User: Which surface of the target does this 69-residue minibinder cover? The target is an NADP-dependent oxidoreductase from Actinomycetes, and the sequence may be one domain of it.
Target sequence: MPEAIAFATYGDPEVLQPTGIDVPEPDPDQVRIAVRAVGVNPLDWKIRSGAMVTAMPVTLPHIPGLEFAGTVESVGDGVGDLAAGDEVFGRAPSAYASLLLADTARLRRRPDDLDVRRAAGLPVAAEAAHRALTELQVAAGETVLVHGAGGAVGNLAVQFALESGAHVVGTAGERERERLTRLGATQVTYGNGWADRVRAAAPGGVAAVLDASGADVLGESVRLVGGPARVLTLADPQAAQSLGVRFSSGAADEERTGEALDRVLALHRRGTLDVPLHEPIPLAGAARAHRAGEAGGLDGKLVLTVR
Starting binder sequence: MTEEEKKQLGKFLSEVLEVFSFFPQLPQVKEANRKRFDAFSDEVKEEILKIAENDEDVKKMLKKILGEE

Here is the predicted structure of the unmutated complex.
């Protein structure tokens, strides 16, 4: 019997409970996946807590999850590129489960030397980072500033920008300095005085800014660039509106997950992909993962493992 | 707009855009956010429409919840 984690009422993390599920045969352009690992994202606990109920009234009981890595169990009619036994990773709803349905457009094959737990934590952050840098039109030789460079999205944005030939300055905590330097970026500590530290690190100036932090950084970022046109936030729509800065959410229905996964796979093939992973938690420990995520201060991406 | 209206506008945009980035086709999401939009004052609605003129995500979100797509 396939199992999932679901909640039947909004509440604290302990509302997450195991349940048996039935997953139908895949529709055309779908595959059914034996899940091995699932990524954990803030939206998961925002929905569980009821914080999003006015924007997203879910049908209860609800199975959280937005991203996965696993093995194809069966394929829908018209799927020619995948077969049972293929290893894949990507985006899919209801991912806190041992079995799920995924659209083929939102997944890629996982190479056997990319760890399944790392793979499960990449798709959501990769799409956001790829989309933001594409909208900013970051080019080789430009200096780009990434706020929140230690987080899941910011870390991939640093790596994607470096791969594109940009020079990267990242604001992050001190603990990220060694890792960001090893990647080829310049770490600048966030908080008071950050803009002067950026000016010192990039005396030739900053061509574009990506904000993955949501901190109060957009005003000074606009001043650093010399205008709002090359400043983008993923996290602060109110400040973006006030300053004329682009807020990018991904709500425009553009399919960028595949492109983003292709970029992740290119980094992996070069041996440069480095995304910190929190110690994985079994699927049955989903409540513990949500408590850890809500508390903040984690050293890496949360992933749940399926046995 | 009042400070409370600015806060509710920001909350509306950030929440709805986040949800629509993952669940754009769910009818109950569209209906719930149509009701939220309809409940705003004319001044707030007009501000949201101005934002949509320069923000493709907001424009497409509004088309979905207003039933124009």
């Amino acid at each position: 019997m396939p199992e999932a984690i679901a909640f039947a009422t909004y509440g604290d993390p302990e509302v997450l409970q195991p349940t048996g599920i039935d997953v139908p045969e895949p529709d055309p352009d779908q595959v059914r996946i034996a899940v091995r690992a699932v990524g954990v994202n803030p939206l998961d606990w925002k929905i569980r807590s009821g914080a999003m109920v006015t924007a997203m009234p879910v049908t209860l009981p609800h199975i959280p999850g937005l991203e996965f890595a696993g093995t194809v169990e069966s394929v829908g009619d018209g799927v020619g590129d995948l077969a049972a036994g293929d290893e894949v990773f990507g985006r899919a709803p209801s991912a806190y489960a041992s079995l799920l349905l995924a659209d083929t457009a939102r997944l890629r094959r996982r190479p056997d030397d990319l760890d399944v737990r790392r793979a499960a934590g990449l798709p959501v952050a990769a799409e956001a980072a790829h989309r933001a840098l594409t909208e900013l039109q970051v080019a080789a030789g430009e200096t780009v500033l990434v706020h929140g460079a230690g987080g899941a999205v910011g870390n991939l944005a640093v790596q994607f920008a470096l791969e594109s030939g940009a020079h990267v300055v990242g604001t992050a905590g001190e603990r990220e300095r060694e890792r960001l330097t090893r990647l080829g970026a310049t770490q600048v500590t966030y908080g008071n005085g950050w803009a002067d530290r950026v000016r010192a690190a990039a005396p030739g100036g900053v061509a574009a800014v990506l904000d993955a932090s949501g901190a109060d950084v957009l005003g000074e970022s606009v001043r650093l660039v010399g205008g709002p046109a090359r400043v983008l936030t993923l996290a602060d729509p109110q400040a973006a509106q006030s300053l004329g800065v682009r807020f990018s959410s991904g709500a425009a229905d553009e399919e960028r997950t595949g492109e983003a996964l292709d970029r992740v796979l290119a980094l992996h093939r070069r041996g440069t992909l480095d995304v910190p992973l929190h110690e994985p938690i079994p699927l049955a420990g989903a409540a513990r993962a949500h408590r850890a995520g809500e508390a903040g201060g984690l050293d890496g991406k949360l992933v749940l493992t399926v046995r | 707009m009042t400070e409370e209206e600015k806060k509710q506008l920001g909350k509306f945009l950030s929440e709805v855009l986040e949800v629509f980035s993952f669940f754009p086709q769910l009818p109950q999401v569209k209906e719930a956010n149509r009701k939220r939009f309809d409940a705003f004052s004319d001044e707030v609605k007009e501000e949201i429409l101005k934002i949509a003129e320069n923000d493709e995500d907001v424009k497409k979100m509004l088309k979905k919840i207003l039933g124009e797509e």

Reply: It covers a mostly nonpolar surface edged with charge. On the target, L43, L66 and V124 form a greasy patch beside R91; M52, A55, M56 and P57 lie next to it; and P237, Q241, R246, F247 and the small residues S249 to A252 make up another side. The binder's first helix runs across much of this, its second helix meets the target's T54 to P57, and its third and fourth helices, with the loop between them, face Q241 to D253. In this conversation, the structures and the binding outcomes are all computational predictions, not experimental measurements.

User: Start with binder E18, on the first helix. What happens with E18D?

Reply: The E18D variant is strongly disfavored by the calculation, so E18 stays. E18 lies against target L43 and forms a salt bridge with target K46. D18 has no reliably modelled position. Aspartate keeps the charge but is shorter, so it may not serve both neighbors as well.

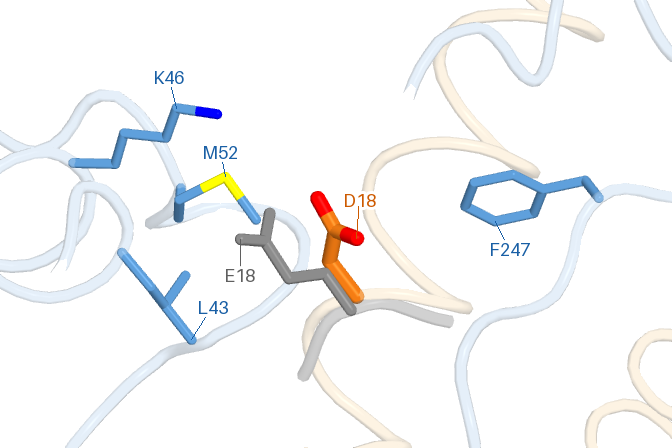
E18D in close-up, with target residues L43, K46, M52 and F247; the old side chain is gray, the new one orange and the target blue. Each close-up shows one of several predicted models, with close polar atoms joined by dashes; a bond that most other predictions lack is treated as absent in the text.

User: Now two replacements together on the fourth helix: D57S and K64R.

Reply: The calculation disfavors this pair, and the running best is still the starting design. D57 has a salt bridge with target R246 and hydrogen bonds to S249 and to the backbone of S249 and A252, while K64 pairs with target D253. Neither new residue is placed with confidence. Serine lacks the charge to pair with R246, which may contribute, whereas arginine keeps lysine's charge. The pair cannot show how much each replacement matters.

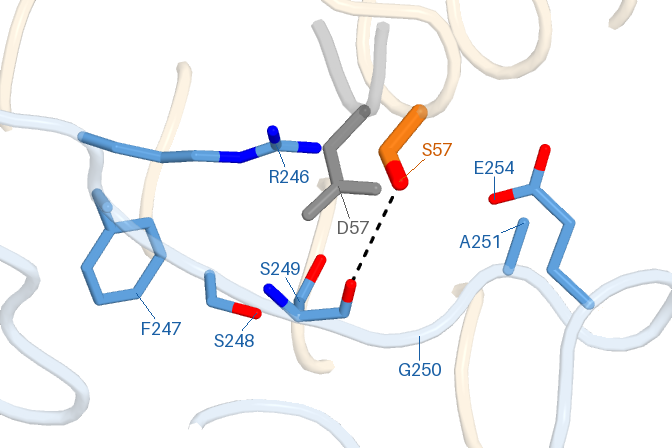
D57S in close-up, near target residues R246, F247, S248, S249, G250, A251 and E254.

User: F22 sits on the first helix, facing the greasy patch. What about F22Y?

Reply: Disfavored by the calculation; F22 is retained. Both the old and the new ring touch target L43, L66, R91 and V124, so the contacts themselves do not separate the two. The likely difference is tyrosine's added hydroxyl, a polar group in largely nonpolar surroundings.

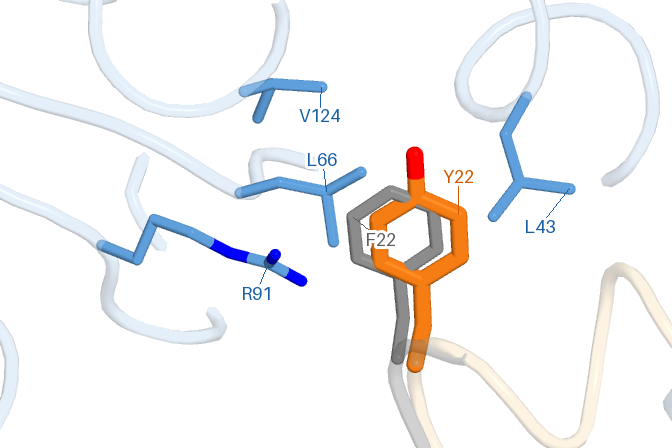
F22Y in close-up, with target residues L43, L66, R91 and V124.

User: On the second helix, what does N33S do?

Reply: This variant is disfavored by the calculation, and N33 remains. The asparagine side chain hydrogen-bonds to the backbone of target A55 and also rests against that residue. S33 has no dependable modelled placement. Serine is polar too, but shorter, so it may be less able to keep that contact.

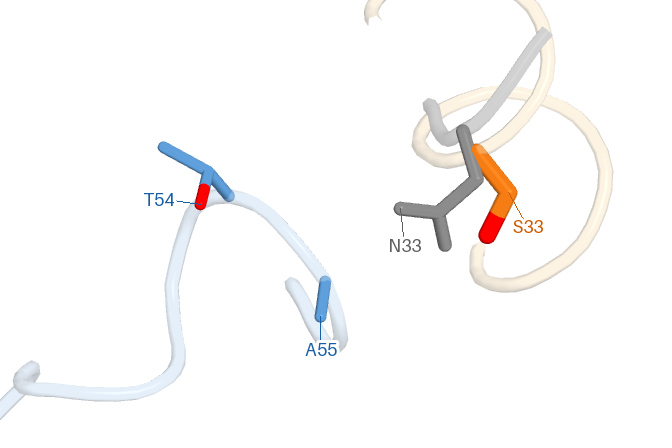
N33S in close-up, beside target residues T54 and A55.

User: Back to position 22, with a charge this time: F22K?

Reply: The calculation strongly disfavors it, so F22 stays in the running best. The phenylalanine's contacts with L43, L66, R91 and V124 give way to a lysine whose position is not confidently predicted. A positive charge suits neither the nonpolar patch nor the neighboring positive R91, which is a plausible reason for the result.

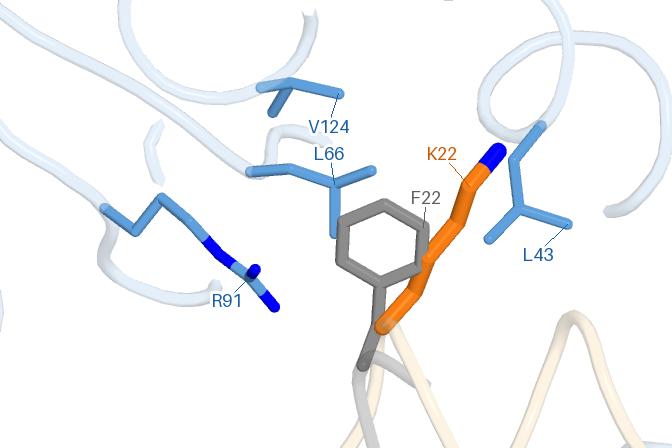
F22K, laid onto the earlier design's pose, with target residues L43, L66, R91 and V124.

User: In the loop before the fourth helix, D55 pairs with target R246. What if it becomes tyrosine, D55Y?

Reply: D55Y is favored by the calculation and is carried forward. The salt bridge from D55 goes, and so does the one from D57 to the same arginine. In their place, Y55 hydrogen-bonds to the backbone of target A240, Q241 and V245 and packs against those residues, R246 and F247. Binder L9, L13 and L17 also gain contacts with Q238 or P237, though S14 loses P237. The broad contact of an aromatic side chain probably outweighs the lost charge pairing.

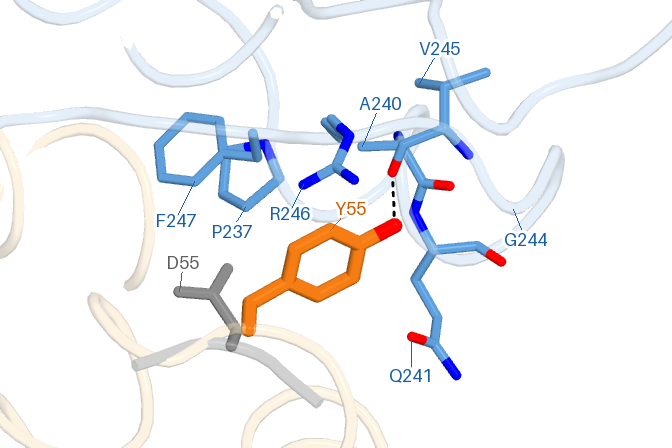
D55Y in close-up, with target residues P237, A240, Q241, G244, V245, R246 and F247.

User: With Y55 in place, take S21A on the first helix together with K60Y on the fourth.

Reply: The pair is favored by the calculation, and both replacements join the running best. A21 keeps its backbone hydrogen bond to target R91 and its contact with G250. Y60 touches A251 as well as the A252 that K60 already met, and binder D57 gains contact with A251. Tyrosine's larger nonpolar surface may suit these alanines, but the credit cannot be divided between the two changes.

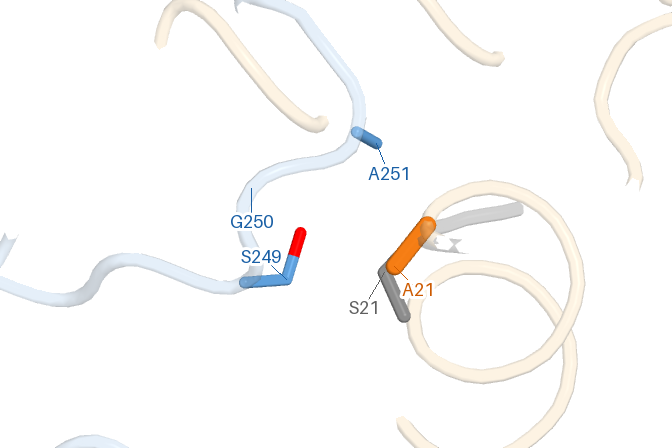
S21A in close-up, near target residues S249, G250 and A251.

User: Binder E15 lies against target M52. Would a nonpolar side chain do there, as in E15M?

Reply: E15M is strongly disfavored by the calculation; E15 is kept. The glutamate's contact with M52 is replaced by a methionine without a trustworthy modelled position. A nonpolar residue might seem a natural partner for M52, and the listed contacts do not explain why it fares so poorly.

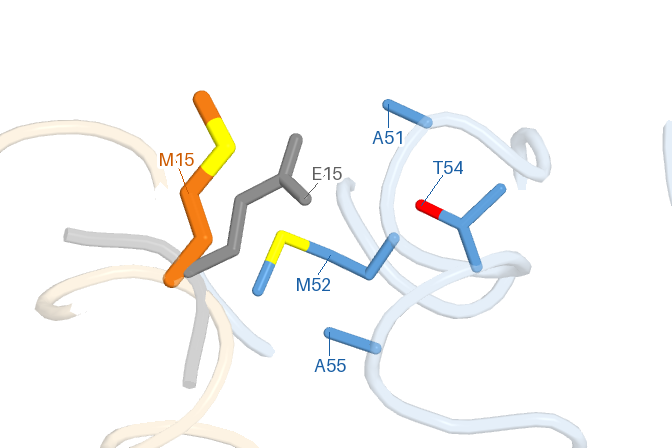
E15M, laid onto the earlier design's pose, with target residues A51, M52, T54 and A55.

User: Consider F22D with Q28Y, the second of these on helix two.

Reply: Together they are strongly disfavored by the calculation, and neither is adopted. D22 gains a salt bridge with target R91 but keeps only L66 from the patch that F22 covers. Y28 touches P57 and V58, where Q28 meets P57 alone, and A21's backbone hydrogen bond to R91 disappears. Losing nonpolar contact at position 22 may cost more than the new charge pair returns, though the variant does not isolate that change.

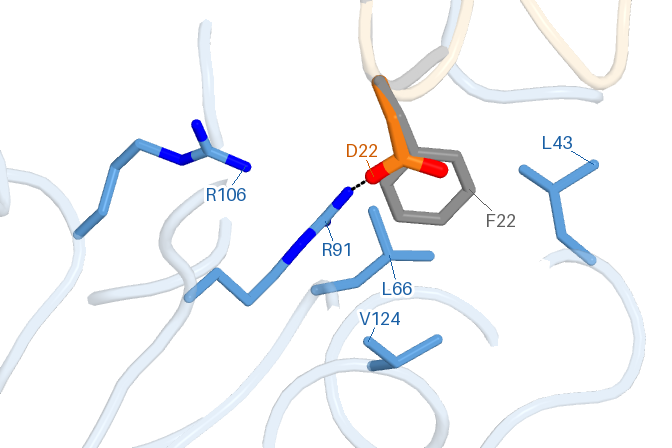
F22D in close-up, with target residues L43, L66, R91, R106 and V124.

User: Near the start of the first helix, K6 is at the edge of the interface. What about K6D?

Reply: The calculation neither favors nor disfavors it clearly, so K6 stays. K6 makes only marginal contact with target Q238, whereas D6 hydrogen-bonds to it; binder D57 also gains a hydrogen bond to the backbone of A251. At this edge, one more polar contact appears to add little.

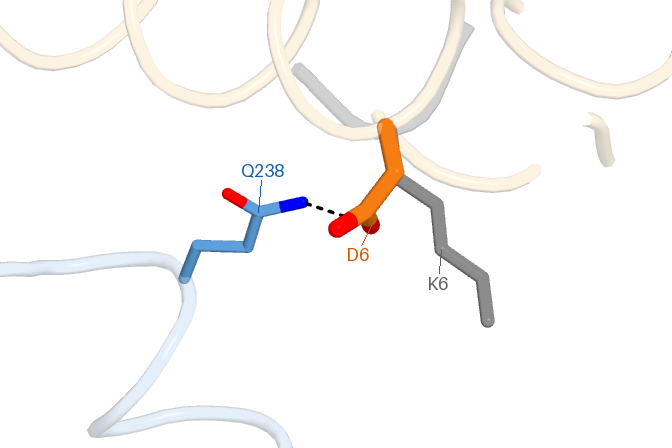
K6D in close-up, beside target residue Q238.

User: And K6E combined with F20Y, also on the first helix?

Reply: Again the prediction is essentially level, and the running best is unchanged. E6 has the same slight contact with Q238 as K6, and Y20 the same slight contact with A251 as F20. Binder F23 picks up target I47, without a clear overall gain. Side chains that touch so little probably have little influence here.

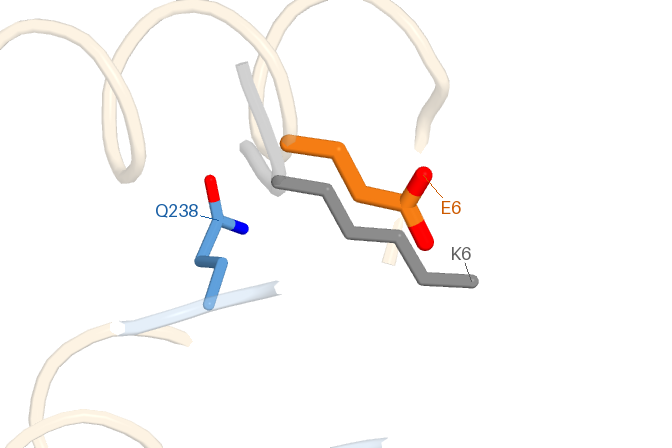
K6E in close-up, beside target residue Q238.

User: Return to position 15 with a positive charge, alongside a loop change: E15K and P24V.

Reply: This pair is strongly disfavored by the calculation, leaving E15 and P24 in place. E15 touches M52, while P24 has no lasting contact with the target; neither replacement is confidently positioned. K15 reverses the charge, but the test cannot say whether that, the loss of proline or both drive the result.

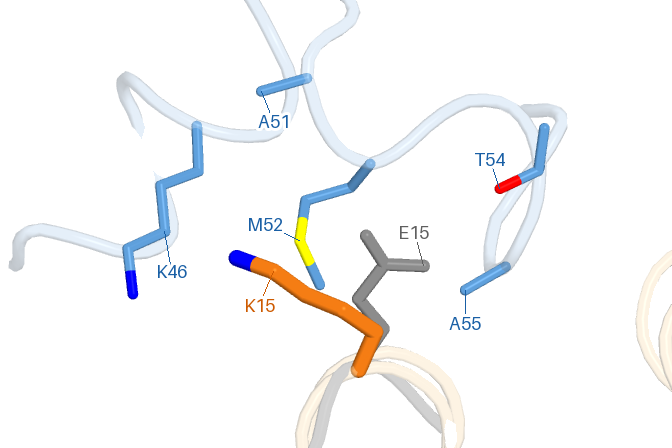
E15K, laid onto the earlier design's pose, with target residues K46, A51, M52, T54 and A55.

User: Position 21 is now alanine. Does going smaller still, A21G, change anything?

Reply: The A21G variant is disfavored by the calculation, so A21 remains. The backbone hydrogen bond to R91 survives, but contact with target G250 is lost, even as binder F23 gains I47. Alanine's small methyl group probably provides useful contact that glycine cannot.

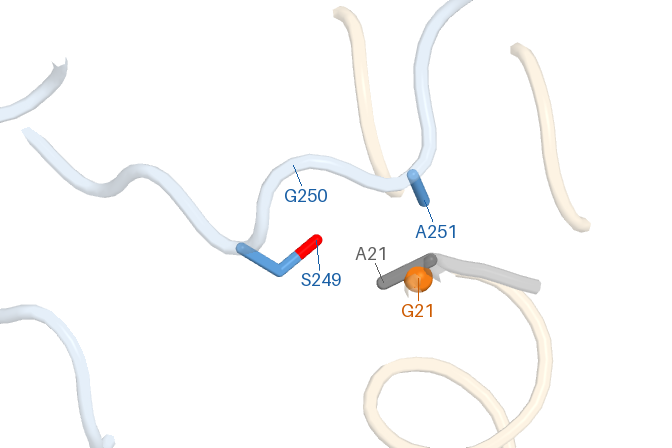
A21G in close-up, near target residues S249, G250 and A251.

User: F23, in the loop after the first helix, touches target M56 and L66. What does F23Y do?

Reply: F23Y is favored by the calculation and becomes part of the running best. Y23 keeps M56 and L66 and adds L43, I47 and H62. Elsewhere, L17 loses P237 and Q28 loses P57. The wider contact around an aromatic ring that also carries a polar group is a reasonable explanation.

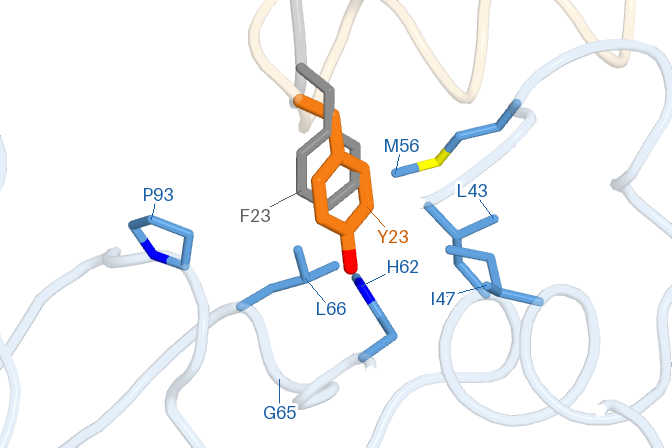
F23Y in close-up, with target residues L43, I47, M56, H62, G65, L66 and P93.

User: Next, L9F on the first helix with Y60L on the fourth.

Reply: The calculation disfavors the pair, and L9 and Y60 both stay. F9 still touches Q238, as L9 does. L60 keeps A252 but loses A251, while K64 regains a salt bridge with D253. The smaller reach of leucine may matter, but the two replacements are not separated.

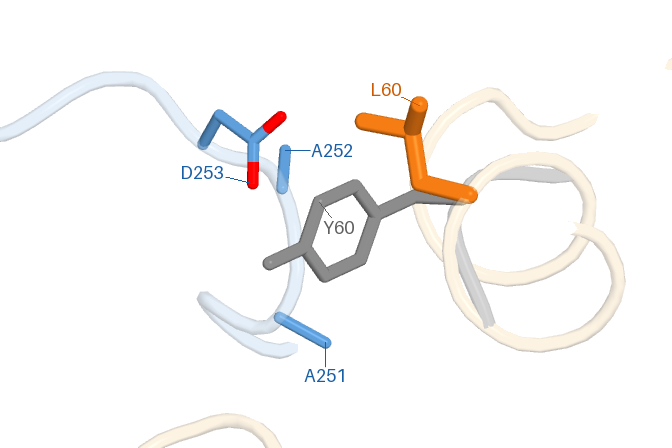
Y60L in close-up, near target residues A251, A252 and D253.

User: On the third helix, what about E47H?

Reply: There is no clear preference in the calculation, and E47 is retained. E47 makes only passing contact with target Q241; H47 makes equally slight contact with Q238. Such a small exchange gives little reason to expect a difference.

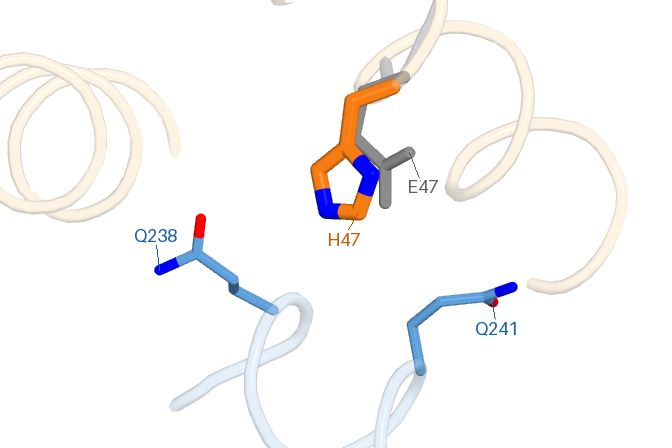
E47H in close-up, with target residues Q238 and Q241.

User: Which design stands at the end, and what does this target want from a binder?

Reply: The overall best carries D55Y, S21A, K60Y and F23Y, and is strongly favored by the calculation over the starting design.
Final binder sequence: MTEEEKKQLGKFLSEVLEVFAFYPQLPQVKEANRKRFDAFSDEVKEEILKIAENYEDVKYMLKKILGEE

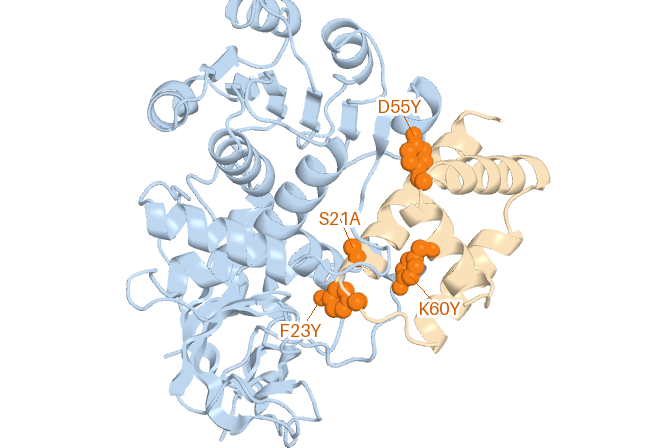
The whole final complex, with the target pale blue, the binder pale orange and the side chains that differ from the start as orange spheres.

The predictions favor an aromatic, uncharged side chain at position 22 against L43, L66, R91 and V124: phenylalanine fares better than tyrosine and far better than lysine, and aspartate also does badly in its paired test. Next door, tyrosine suits position 23, where it reaches L43, I47, M56, H62 and L66. Tyrosine at 55 covers A240, Q241, R246 and F247 and bonds to the backbone there, a better predicted choice than aspartate's charge pairing with R246.

Position 18 calls for glutamate's length and charge beside L43 and K46, and position 33 for asparagine at A55. Keep glutamate at 15 near M52: methionine is strongly disfavored for reasons the contacts leave open, and lysine fares badly alongside another change. Alanine at 21 is preferred to glycine; its advantage over serine, like that of tyrosine over lysine or leucine at 60, rests on paired tests. D57 is also worth keeping for its hydrogen bonds around S249 to A252, though its replacement was tested only with K64R.

Positions 6 and 47 barely shift the prediction and offer freedom for other needs. Above all, the predictions favor avoiding charge in the greasy patch, not shortening side chains that hold polar contacts, and not assuming that an added salt bridge makes up for lost nonpolar contact.